# Trial notes: a nanobody against a bacterial family 4 glycosyl hydrolase

A lone histidine stood out in the target site, a polar ring on the edge of a strand in an otherwise mostly greasy patch. The target was a bacterial alpha-galactosidase/6-phospho-beta-glucosidase of glycosyl hydrolase family 4, and the sequence used may be one domain of it. The binder was a nanobody. Structures and outcomes alike were computed; no binding was measured.

Target sequence: MTKFSVVVAGGGSTFTPGIVLMLLVNQDRFPLRALKFYDNDGARQEVIAEACKVILKEKAPDIAFSYTTDPEVAFSDVDFVMAHIRVGKYPMRETG

Starting binder sequence: QVQLQESGGGLVQSGGSLRLSCAASRNAVGDFDIGWYRQAPGNQRELVASIDSKGSTKYVDSVKGRFTISRDIAENTVYLQMNSLNPEDTAVYYCKGSTEFFEFQLYYWGKGTQVTVSS

Modelled complex:
């Protein structure tokens, strides 16, 4: 089965650990080969990403995990961007 | 990997036609909605036309009757046929693939293709 590479936009968000847990319990529907975080706030992202790294090493060690503040690194070699759905009719914000 | 590549943009005279293509380099997921969006300088990016995974289409009023969105499943390609173009259609046109996964959106944007309509 094809496994996906995903970048979480806003990796320093308080939603991010919930995203990781949701992805872990749904791997049969959405199998992952790689997960990375992108956020321009590196210090806040690092705190969250290092906690998620521990969870990922324990629960899904086959998923390659990384995080970055560089949008060119973040959006290279990914199948999808994942972001929290905004309520209402807000346009979805994109890099580039 | 899933990548979206737009093509078919260019310079055209008012009243002319262009056909934009949005090709996915990998068809790993079959349930994506595909949309064409455009952005003129100084404006927000706006939806132009979309086609969902069931083939249902939507158009903004300003392009109805002039633009047609279609999908070729065998080629993993979505097309935007643009007829009767006028200068107000000048913009960068982006292809977007998206789906909902619980309370989150999964998406990928193409890099855009310029369409310029001369008077």
């Amino acid at each position: 089965m094809t496994k996906f590479s995903v970048v979480v936009a806003g990796g320093g968000s308080t939603f991010t650990p919930g995203i990781v847990l949701m992805l872990l319990v749904n791997q049969d529907r959405f199998p992952l080969r790689a997960l990375k975080f992108y956020d321009n706030d590196g210090a806040r992202q690092e705190v969250i990403a290092e906690a998620c790294k521990v969870i990922l090493k324990e629960k899904a060690p086959d998923i390659a995990f990384s995080y970055t503040t560089d949008p060119e690194v973040a959006f290279s070699d990914v199948d999808f961007v994942m972001a929290h759905i905004r309520v209402g009719k807000y346009p979805m914000r994109e890099t580039g | 990997q899933v990548q979206l590549q737009e093509s078919g943009g260019g310079l055209v005279q008012s009243g002319g036609s262009l056909r934009l293509s949005c090709a996915a380099s990998r068809n790993a997921v079959g349930d994506f909605d595909i949309g064409w969006y455009r952005q003129a300088p100084g404006n927000q990016r706006e939806l132009v036309a979309s086609i969902d995974s069931k083939g249902s289409t939507k158009y903004v009023d300003s392009v109805k009757g002039r633009f047609t969105i279609s999908r070729d499943i065998a080629e993993n390609t979505v097309y935007l046929q643009m007829n009767s173009l006028n200068p107000e259609d000048t913009a960068v046109y982006y292809c977007k693939g998206s789906t909902e996964f619980f309370e989150f959106q999964l998406y990928y944007w193409g890099k855009g293709t310029q369409v310029t309509v001369s008077s």

Residues were numbered sequentially along each chain. The histidine was target His84. It lay on the strand running from target Phe80 to His84, beside a helix that offered target Phe15, Ile19, Met22, Leu23 and Asn26.

In the starting model, the binder's CDR3 did most of the work. Its backbone paired with the target strand through binder Glu103, Gln105 and Tyr107, which hydrogen-bonded to the backbones of target Ile85, Ala83 and Val81. Between them, binder Phe101, Phe102, Phe104 and Leu106 covered the helix and strand. In CDR1, binder Ala28, Val29 and Phe32 touched target Phe4 or Phe80. This design was the first baseline.

## 1. Trial 1: p.Phe104Tyr, p.Leu106Thr

Trial 1 combined p.Phe104Tyr and p.Leu106Thr, both in CDR3, and predicted affinity rose. The pair became the baseline.

Phe104 had packed against target Ile19, Met22, Met82, Ala83 and His84. Tyr104 kept most of that surface, exchanging Met22 for Phe15. At 106, leucine had touched target Phe30 and Met82, while threonine touched Phe80 and Met82. The unedited binder Phe101 also gained target Ile19, Leu23 and Met82. Tyrosine probably suited the site because it kept an aromatic ring against the greasy surface, but the two edits were not separated.

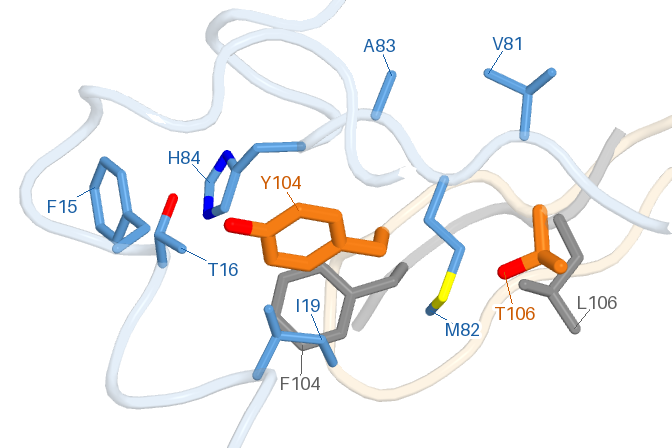
Close-up of p.Phe104Tyr and p.Leu106Thr, with the old side chains in gray, the new ones in orange, and target residues including Phe15, Ile19, Met82 and His84 in blue. Here and below, any dashes link polar atoms that lie close in one sampled model; only those that persist from model to model count as bonds in the text.

## 2. Trial 2: p.Lys54Arg, p.Thr99Trp, p.Glu103Asp, p.Gln105Glu

Trial 2 combined p.Lys54Arg in CDR2 with p.Thr99Trp, p.Glu103Asp and p.Gln105Glu in CDR3. Together they were predicted to strengthen binding, and all four were carried forward.

Residue 54 had no steady target contact before or after. Thr99 had none either, but Trp99 packed against target Phe80. Glu103 lost its side-chain contacts with target His84 and its salt bridge with target Arg86, yet Asp103 kept the backbone hydrogen bond to Ile85. The backbone bond from 105 to target Ala83 also survived. The new aromatic contact at 99 may have outweighed the lost salt bridge, though no edit was tested alone.

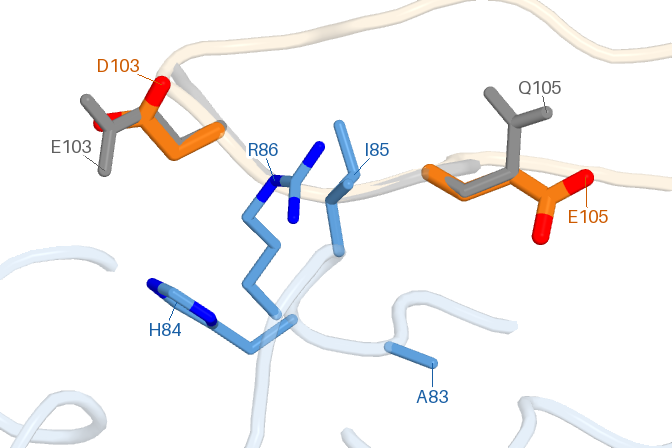
Close-up of p.Glu103Asp and p.Gln105Glu, with target Ala83, His84, Ile85 and Arg86.

## 3. Trial 3: p.Tyr104Lys

Trial 3 made the single CDR3 edit p.Tyr104Lys, and predicted affinity fell sharply. The baseline stayed as it was.

Tyr104 had lain against target Phe15, Ile19, Met82, Ala83 and His84. With lysine there, the binder could no longer be placed reliably, so no replacement contacts could be read. The likely reason was that lysine put a positive charge, and no aromatic ring, against a largely nonpolar surface.

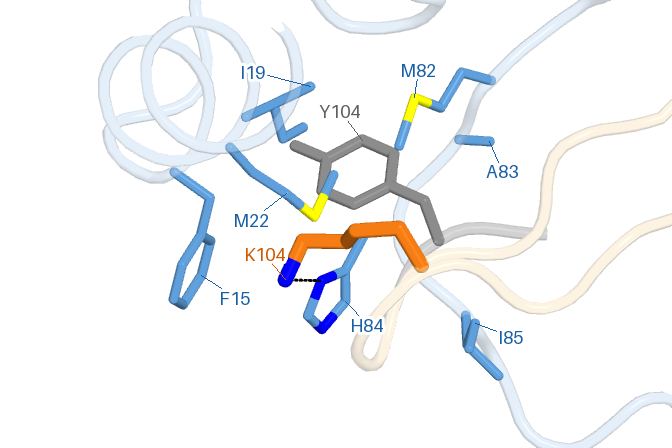
Close-up of p.Tyr104Lys, with target residues including Phe15, Ile19, Met82, Ala83 and His84.

## 4. Trial 4: p.Phe32Leu

Trial 4 made the single CDR1 edit p.Phe32Leu, and computed binding went up. Leu32 joined the baseline.

Phe32 had touched target Phe80 in the starting model, but by this stage it had no steady target contact, and Leu32 had none either. The contacts therefore did not explain the gain. An effect within the binder's own loop was possible, but nothing in the interface showed one.

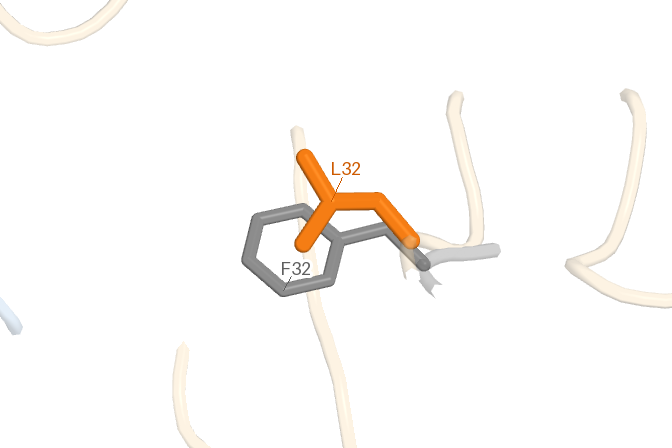
Close-up of p.Phe32Leu, where no target residue is close enough to be drawn.

## 5. Trial 5: p.Lys96Phe, p.Phe102Trp, p.Tyr104Trp, p.Tyr108Phe

Trial 5 changed four CDR3 residues with p.Lys96Phe, p.Phe102Trp, p.Tyr104Trp and p.Tyr108Phe. The modelled interface deteriorated badly, and none of the edits was kept.

In the baseline, Lys96 formed a salt bridge with target Glu94, Phe102 packed on target Met22, Tyr108 on target Phe80, and Tyr104 across the strand and helix. The variant gave no dependable placement. Swapping lysine for phenylalanine certainly removed the charge that had paired with Glu94, which may have contributed, but the group could not be divided into individual effects.

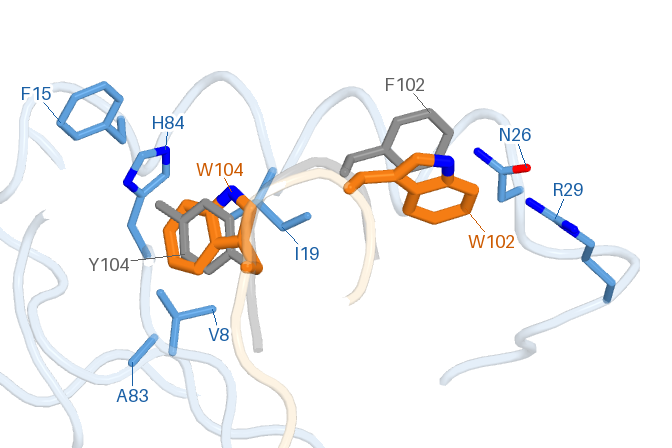
Close-up of p.Tyr104Trp and p.Phe102Trp, with target residues including Phe15, Ile19, Asn26, Ala83 and His84.

## 6. Trial 6: p.Tyr107Phe

Trial 6 made the single edit p.Tyr107Phe near the end of CDR3, and predicted affinity held level. The baseline kept tyrosine.

Both residues made the backbone hydrogen bond to target Val81 and packed against that same valine. Since phenylalanine differs from tyrosine only by lacking the hydroxyl, that group probably contributed little here.

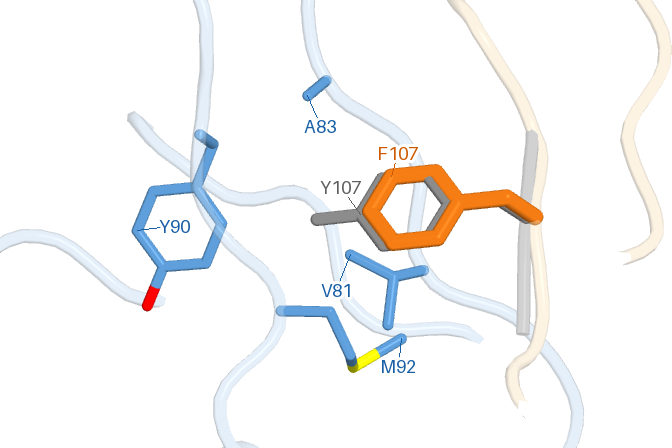
Close-up of p.Tyr107Phe, with target Val81, Ala83, Tyr90 and Met92.

## 7. Trial 7: p.Phe101Ile

Trial 7 made the single CDR3 edit p.Phe101Ile, which was predicted to weaken binding severely. Phe101 remained in the baseline.

That phenylalanine had the broadest set of contacts in the binder: target Ile19, Met22, Leu23, Asn26, Phe30 and Met82. Once isoleucine replaced it, the model lost its grip on where the nanobody sat. Isoleucine is greasy too, but it is smaller and has no aromatic ring, so it probably covered this surface less fully.

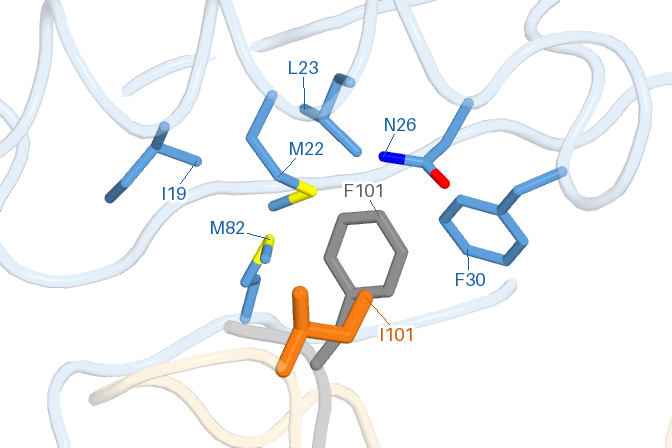
Close-up of p.Phe101Ile, with target Ile19, Met22, Leu23, Asn26, Phe30 and Met82.

## 8. Trial 8: p.Arg26Ala, p.Asp103Tyr, p.Thr106Asn, p.Tyr108Arg

Trial 8 joined p.Arg26Ala in CDR1 to p.Asp103Tyr, p.Thr106Asn and p.Tyr108Arg in CDR3. Computed binding went down by a large margin, and the baseline was unchanged.

Before the edits, Arg26 packed on target Phe4, Asp103 held its backbone bond to target Ile85, Thr106 touched target Phe80 and Met82, and Tyr108 touched Phe80. No trustworthy arrangement emerged afterward. Arginine at 108 would have put a charge where an aromatic ring had met Phe80, a plausible problem, but blame could not be assigned within the group.

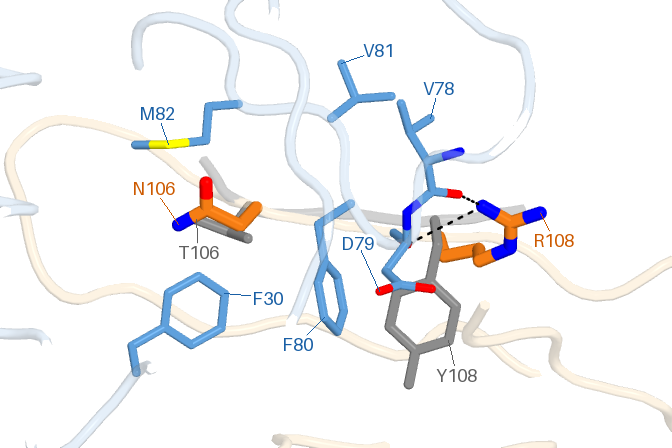
Close-up of p.Thr106Asn and p.Tyr108Arg, with target residues including Phe30, Asp79, Phe80 and Met82.

## 9. Trial 9: p.Phe101Leu, p.Asp103Asn

Trial 9 paired p.Phe101Leu with p.Asp103Asn in CDR3, and predicted affinity dropped steeply. Neither edit was retained.

Phe101 had filled the broad contact with the target helix, Phe30 and Met82, while Asp103 had paired through its backbone with target Ile85. The modelled position became too uncertain to show what replaced them. Losing the aromatic ring at 101 was the likelier cause, given the result with isoleucine alone, but the asparagine could not be cleared.

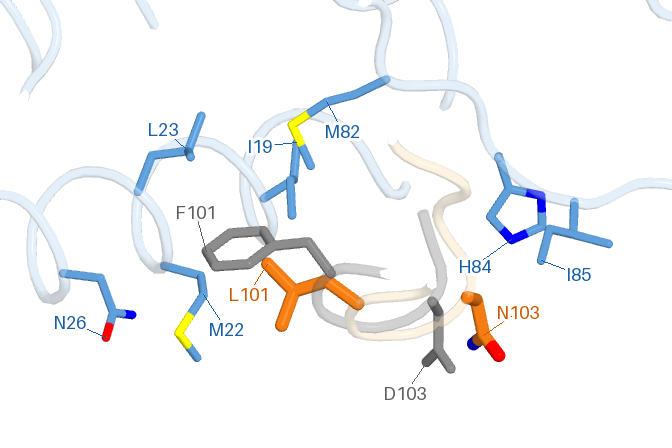
Close-up of p.Phe101Leu and p.Asp103Asn, with target residues including Ile19, Met22, Leu23, Asn26 and Ile85.

## 10. Trial 10: p.Phe101Tyr, p.Asp103Glu, p.Tyr104Phe, p.Thr106Val

Trial 10 made four CDR3 edits, p.Phe101Tyr, p.Asp103Glu, p.Tyr104Phe and p.Thr106Val. The modelled interface deteriorated greatly, and the baseline stood.

Two edits, p.Asp103Glu and p.Tyr104Phe, restored residues from the starting design. The baseline residues at 101, 104 and 106 had all packed on target Met82, and Asp103 had bonded to Ile85 through its backbone. None of this could be followed into the variant, whose placement was unreliable. Tyrosine at 101 would have brought a polar hydroxyl to a mostly greasy contact, one possible reason among several.

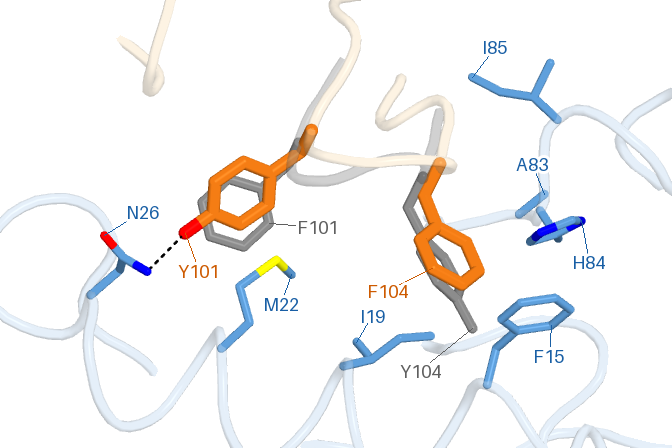
Close-up of p.Tyr104Phe and p.Phe101Tyr, with target residues including Phe15, Ile19, Met22, Asn26 and His84.

## 11. Trial 11: p.Arg26Gly

Trial 11 made the single CDR1 edit p.Arg26Gly, and it was predicted to strengthen binding. Gly26 entered the baseline.

Arg26 had packed on target Phe4, whereas glycine, having no side chain, made no steady contact. The gain therefore came despite a lost contact. A charged arginine against a greasy phenylalanine may simply have been a poor match.

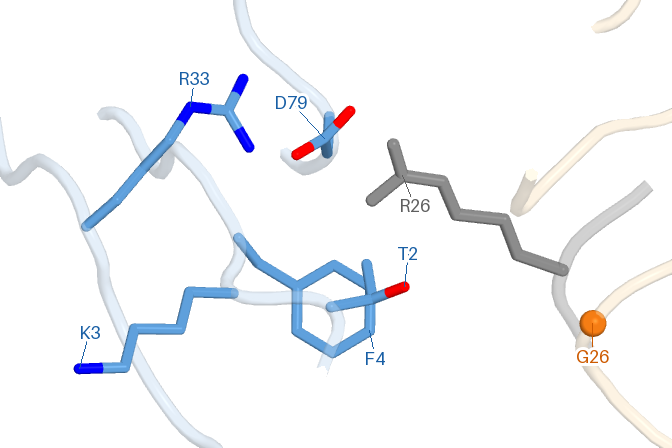
Close-up of p.Arg26Gly, with target Thr2, Lys3, Phe4, Arg33 and Asp79.

## 12. Trial 12: p.Phe102Trp

Trial 12 made the single CDR3 edit p.Phe102Trp, and computed binding was essentially unchanged. Phe102 stayed in the baseline.

Phenylalanine and tryptophan both packed on target Met22. Nearby, binder Phe101 lost its contact with target Phe30. Either aromatic ring could probably serve against the methionine, with the larger one bringing no predicted advantage.

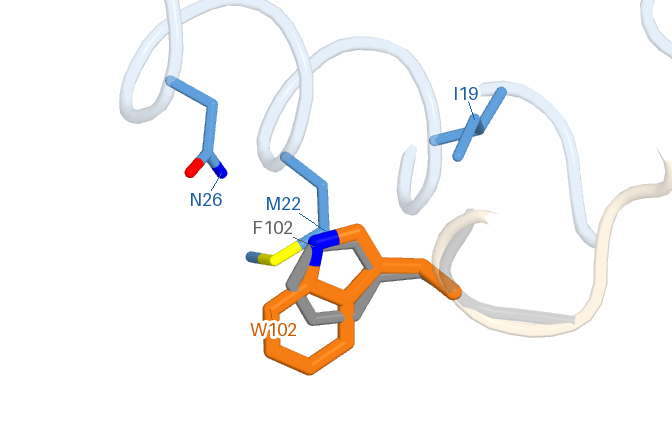
Close-up of p.Phe102Trp, with target Ile19, Met22 and Asn26.

## 13. Trial 13: p.Val29Leu, p.Leu32Tyr, p.Trp99Val, p.Thr106Leu

Trial 13 combined p.Val29Leu and p.Leu32Tyr in CDR1 with p.Trp99Val and p.Thr106Leu in CDR3. Predicted affinity fell far below the baseline, which was left alone.

Here the contacts could still be read, although the binder had shifted on the target. Leu29 gained target Phe80, but Val99 lost the contact that Trp99 had made there. Leu106 exchanged Phe80 for Phe30 while keeping Met82. Tyr104 gained Met22, and Phe101 lost Ile19, Leu23 and Phe30. Valine's smaller, non-aromatic side chain may have been a poor substitute for tryptophan, but the four edits remained entangled.

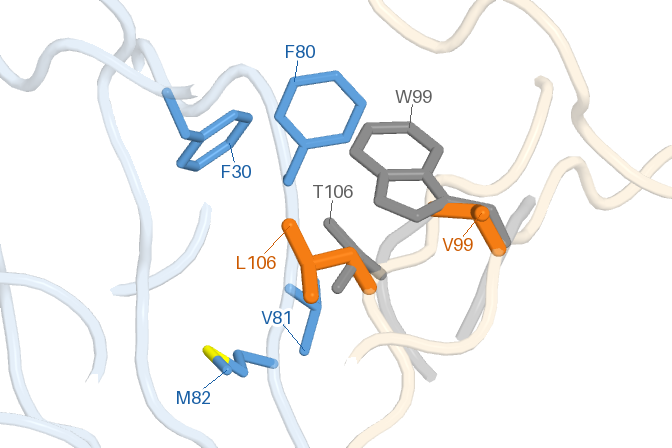
Close-up of p.Thr106Leu and p.Trp99Val, with target Phe30, Phe80, Val81 and Met82.

## 14. Trial 14: p.Phe101Arg, p.Phe102Asn, p.Asp103Gly, p.Tyr104Pro

Trial 14 replaced four consecutive CDR3 residues with p.Phe101Arg, p.Phe102Asn, p.Asp103Gly and p.Tyr104Pro. It was predicted to weaken binding drastically, and the baseline held.

The stretch had supplied three aromatic side chains facing the target helix and strand, plus the backbone bond from Asp103 to target Ile85. The variant had no credible resting place on the target. Removing all three rings at once, and adding a charge at 101, probably stripped away much of the greasy contact, though the share of each edit was unknown.

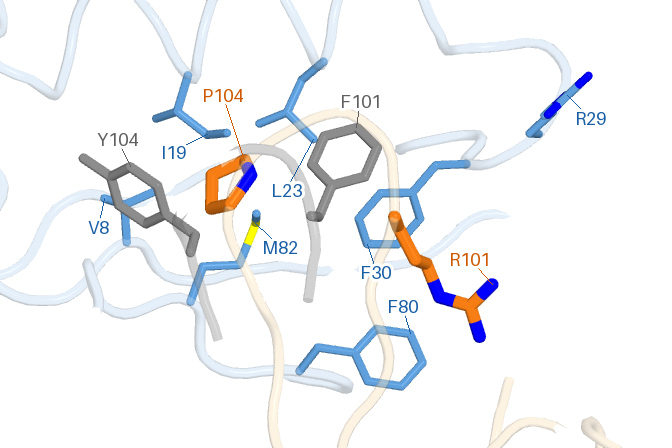
Close-up of p.Tyr104Pro and p.Phe101Arg, with the variant laid onto the earlier design's pose, near target residues including Ile19, Leu23, Phe30, Phe80 and Met82.

## 15. Trial 15: p.Glu100Val

Trial 15 made the single CDR3 edit p.Glu100Val, and the modelled interface neither improved nor deteriorated appreciably. Glu100 was kept.

Glutamate had packed on target Ile85, and valine made no steady contact there. Losing that contact cost little in the prediction, so it was probably a minor part of the interface.

## 16. Trial 16: p.Asp103His

Trial 16 made the single CDR3 edit p.Asp103His, and predicted affinity was about the same. The baseline retained aspartate.

Both residues made the backbone hydrogen bond to target Ile85, and neither side chain showed a steady contact of its own. With the backbone bond intact, the change from an acidic side chain to an imidazole ring probably mattered little.

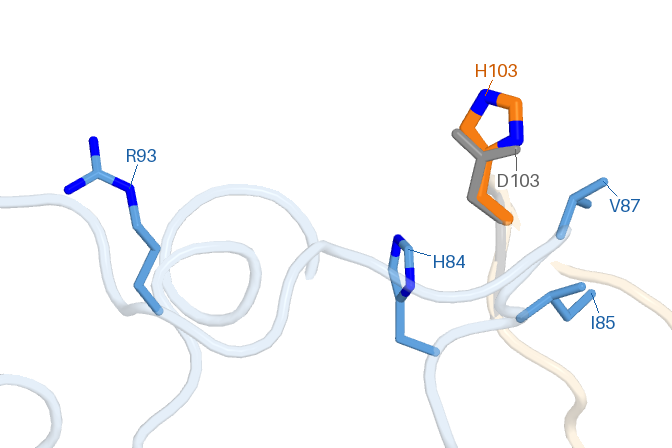
Close-up of p.Asp103His, with target His84, Ile85, Val87 and Arg93.

## 17. Trial 17: p.Asn27Tyr, p.Phe102Val, p.Glu105Val, p.Thr106Phe

Trial 17 put p.Asn27Tyr in CDR1 together with p.Phe102Val, p.Glu105Val and p.Thr106Phe in CDR3. Computed binding went down heavily, and all four edits were dropped.

Asn27 had made only marginal contact with target Phe80. Phe102 had packed on target Met22, Glu105 had bonded through its backbone to Ala83, and Thr106 had touched Phe80 and Met82. The new placement was too doubtful to compare. Phenylalanine is much bulkier than threonine and may have crowded position 106, but the combination hid any single cause.

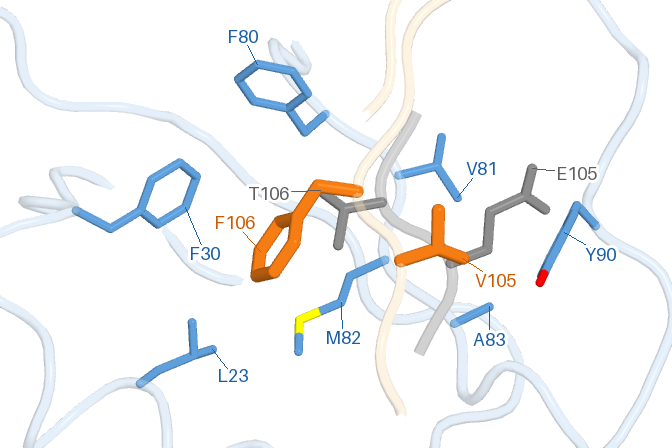
Close-up of p.Thr106Phe and p.Glu105Val, with target residues including Phe30, Phe80, Val81, Met82 and Ala83.

## 18. Trial 18: p.Gly26Arg, p.Trp99Thr, p.Glu100Gly, p.Phe102Tyr

Trial 18 combined p.Gly26Arg in CDR1 with p.Trp99Thr, p.Glu100Gly and p.Phe102Tyr in CDR3. Predicted affinity fell by a wide margin, so the baseline was unaltered.

The first two edits returned positions 26 and 99 to their starting residues. Gly26 had made no steady contact, while Trp99 had packed on target Phe80, Glu100 on Ile85 and Phe102 on Met22. The model did not settle on a believable interface. Threonine could not have replaced tryptophan's aromatic surface at 99, a likely but unproven contributor.

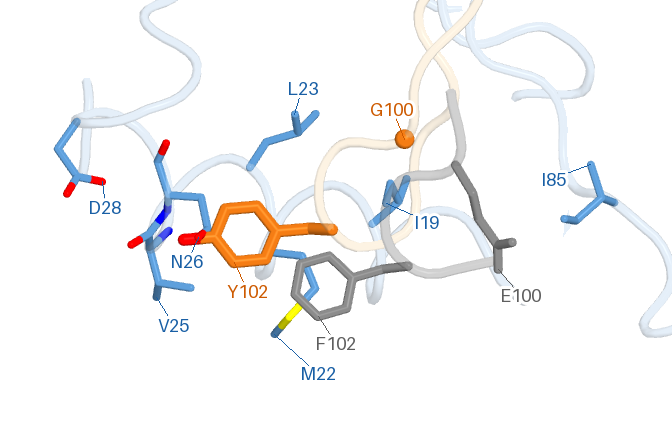
Close-up of p.Phe102Tyr and p.Glu100Gly, with the variant laid onto the earlier design's pose, near target residues including Ile19, Met22, Asn26 and Ile85.

## 19. Trial 19: p.Asn27Ser, p.Phe102Leu, p.Asp103Leu, p.Tyr108Val

Trial 19 joined p.Asn27Ser in CDR1 to p.Phe102Leu, p.Asp103Leu and p.Tyr108Val in CDR3. The group was predicted to weaken binding profoundly, and the baseline was not replaced.

Phe102 and Tyr108 had packed on target Met22 and Phe80, Asp103 had held its backbone bond to Ile85, and Asn27 had only grazed Phe80. Confidence in the binder's position collapsed. Two aromatic rings were lost together at 102 and 108, which may have thinned the greasy contact, but no edit was isolated.

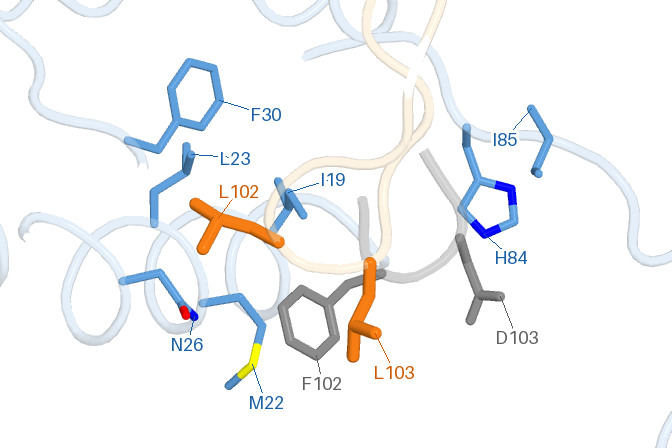
Close-up of p.Phe102Leu and p.Asp103Leu, with the variant laid onto the earlier design's pose, near target residues including Met22, Leu23, Asn26 and Ile85.

## The best design

The overall best was the baseline set in trial 11. It carried p.Arg26Gly, p.Phe32Leu, p.Lys54Arg, p.Thr99Trp, p.Glu103Asp, p.Phe104Tyr, p.Gln105Glu and p.Leu106Thr. Its predicted affinity was far above that of the starting design, and its modelled interface was confident.

Final binder sequence: QVQLQESGGGLVQSGGSLRLSCAASGNAVGDLDIGWYRQAPGNQRELVASIDSRGSTKYVDSVKGRFTISRDIAENTVYLQMNSLNPEDTAVYYCKGSWEFFDYETYYWGKGTQVTVSS

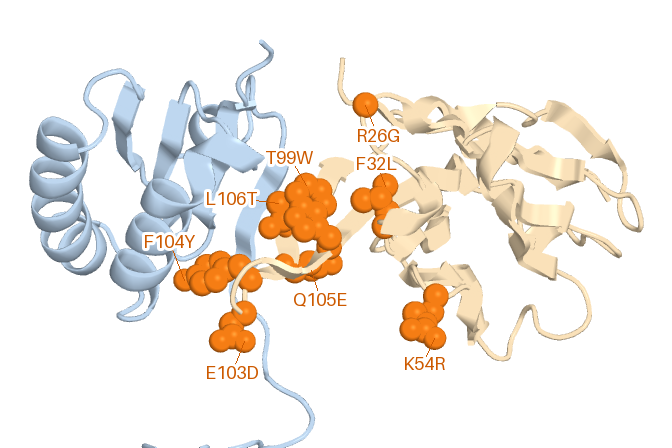
The whole final complex, with the target in pale blue, the binder in pale orange, and the side chains that differ from the start as orange spheres.

## What this target wants from a binder

The predictions favored a CDR3 whose backbone paired with the target strand while its aromatic side chains covered the neighboring helix. Binder positions 103, 105 and 107 supplied the backbone bonds to target Ile85, Ala83 and Val81. Their side chains looked more negotiable: histidine at 103 and phenylalanine at 107 each left the prediction level when tried alone.

Position 101 carried the widest contact and favored phenylalanine. Isoleucine alone was predicted to be far worse, and every group that changed this residue also lost heavily. Position 104 favored an aromatic residue with tyrosine in place, and lysine alone was strongly disfavored. Whether tyrosine truly surpassed phenylalanine there was unresolved, since both swaps came with other edits. At 102, phenylalanine and tryptophan were predicted to be equivalent against target Met22.

The case for tryptophan at 99, packed on target Phe80, was suggestive: it arrived in a winning group, and both groups that removed it lost. Threonine at 106 and tyrosine at 108 had similar but equally indirect support. Glutamate at 100 appeared dispensable when valine replaced it alone.

In CDR1, the predictions favored glycine over arginine at 26 and leucine over phenylalanine at 32, although the contacts did not explain the second preference. The clearest things to avoid were a positive charge at 104 and a smaller, non-aromatic side chain at 101. Changing several CDR3 contact residues at once was also usually predicted to be costly.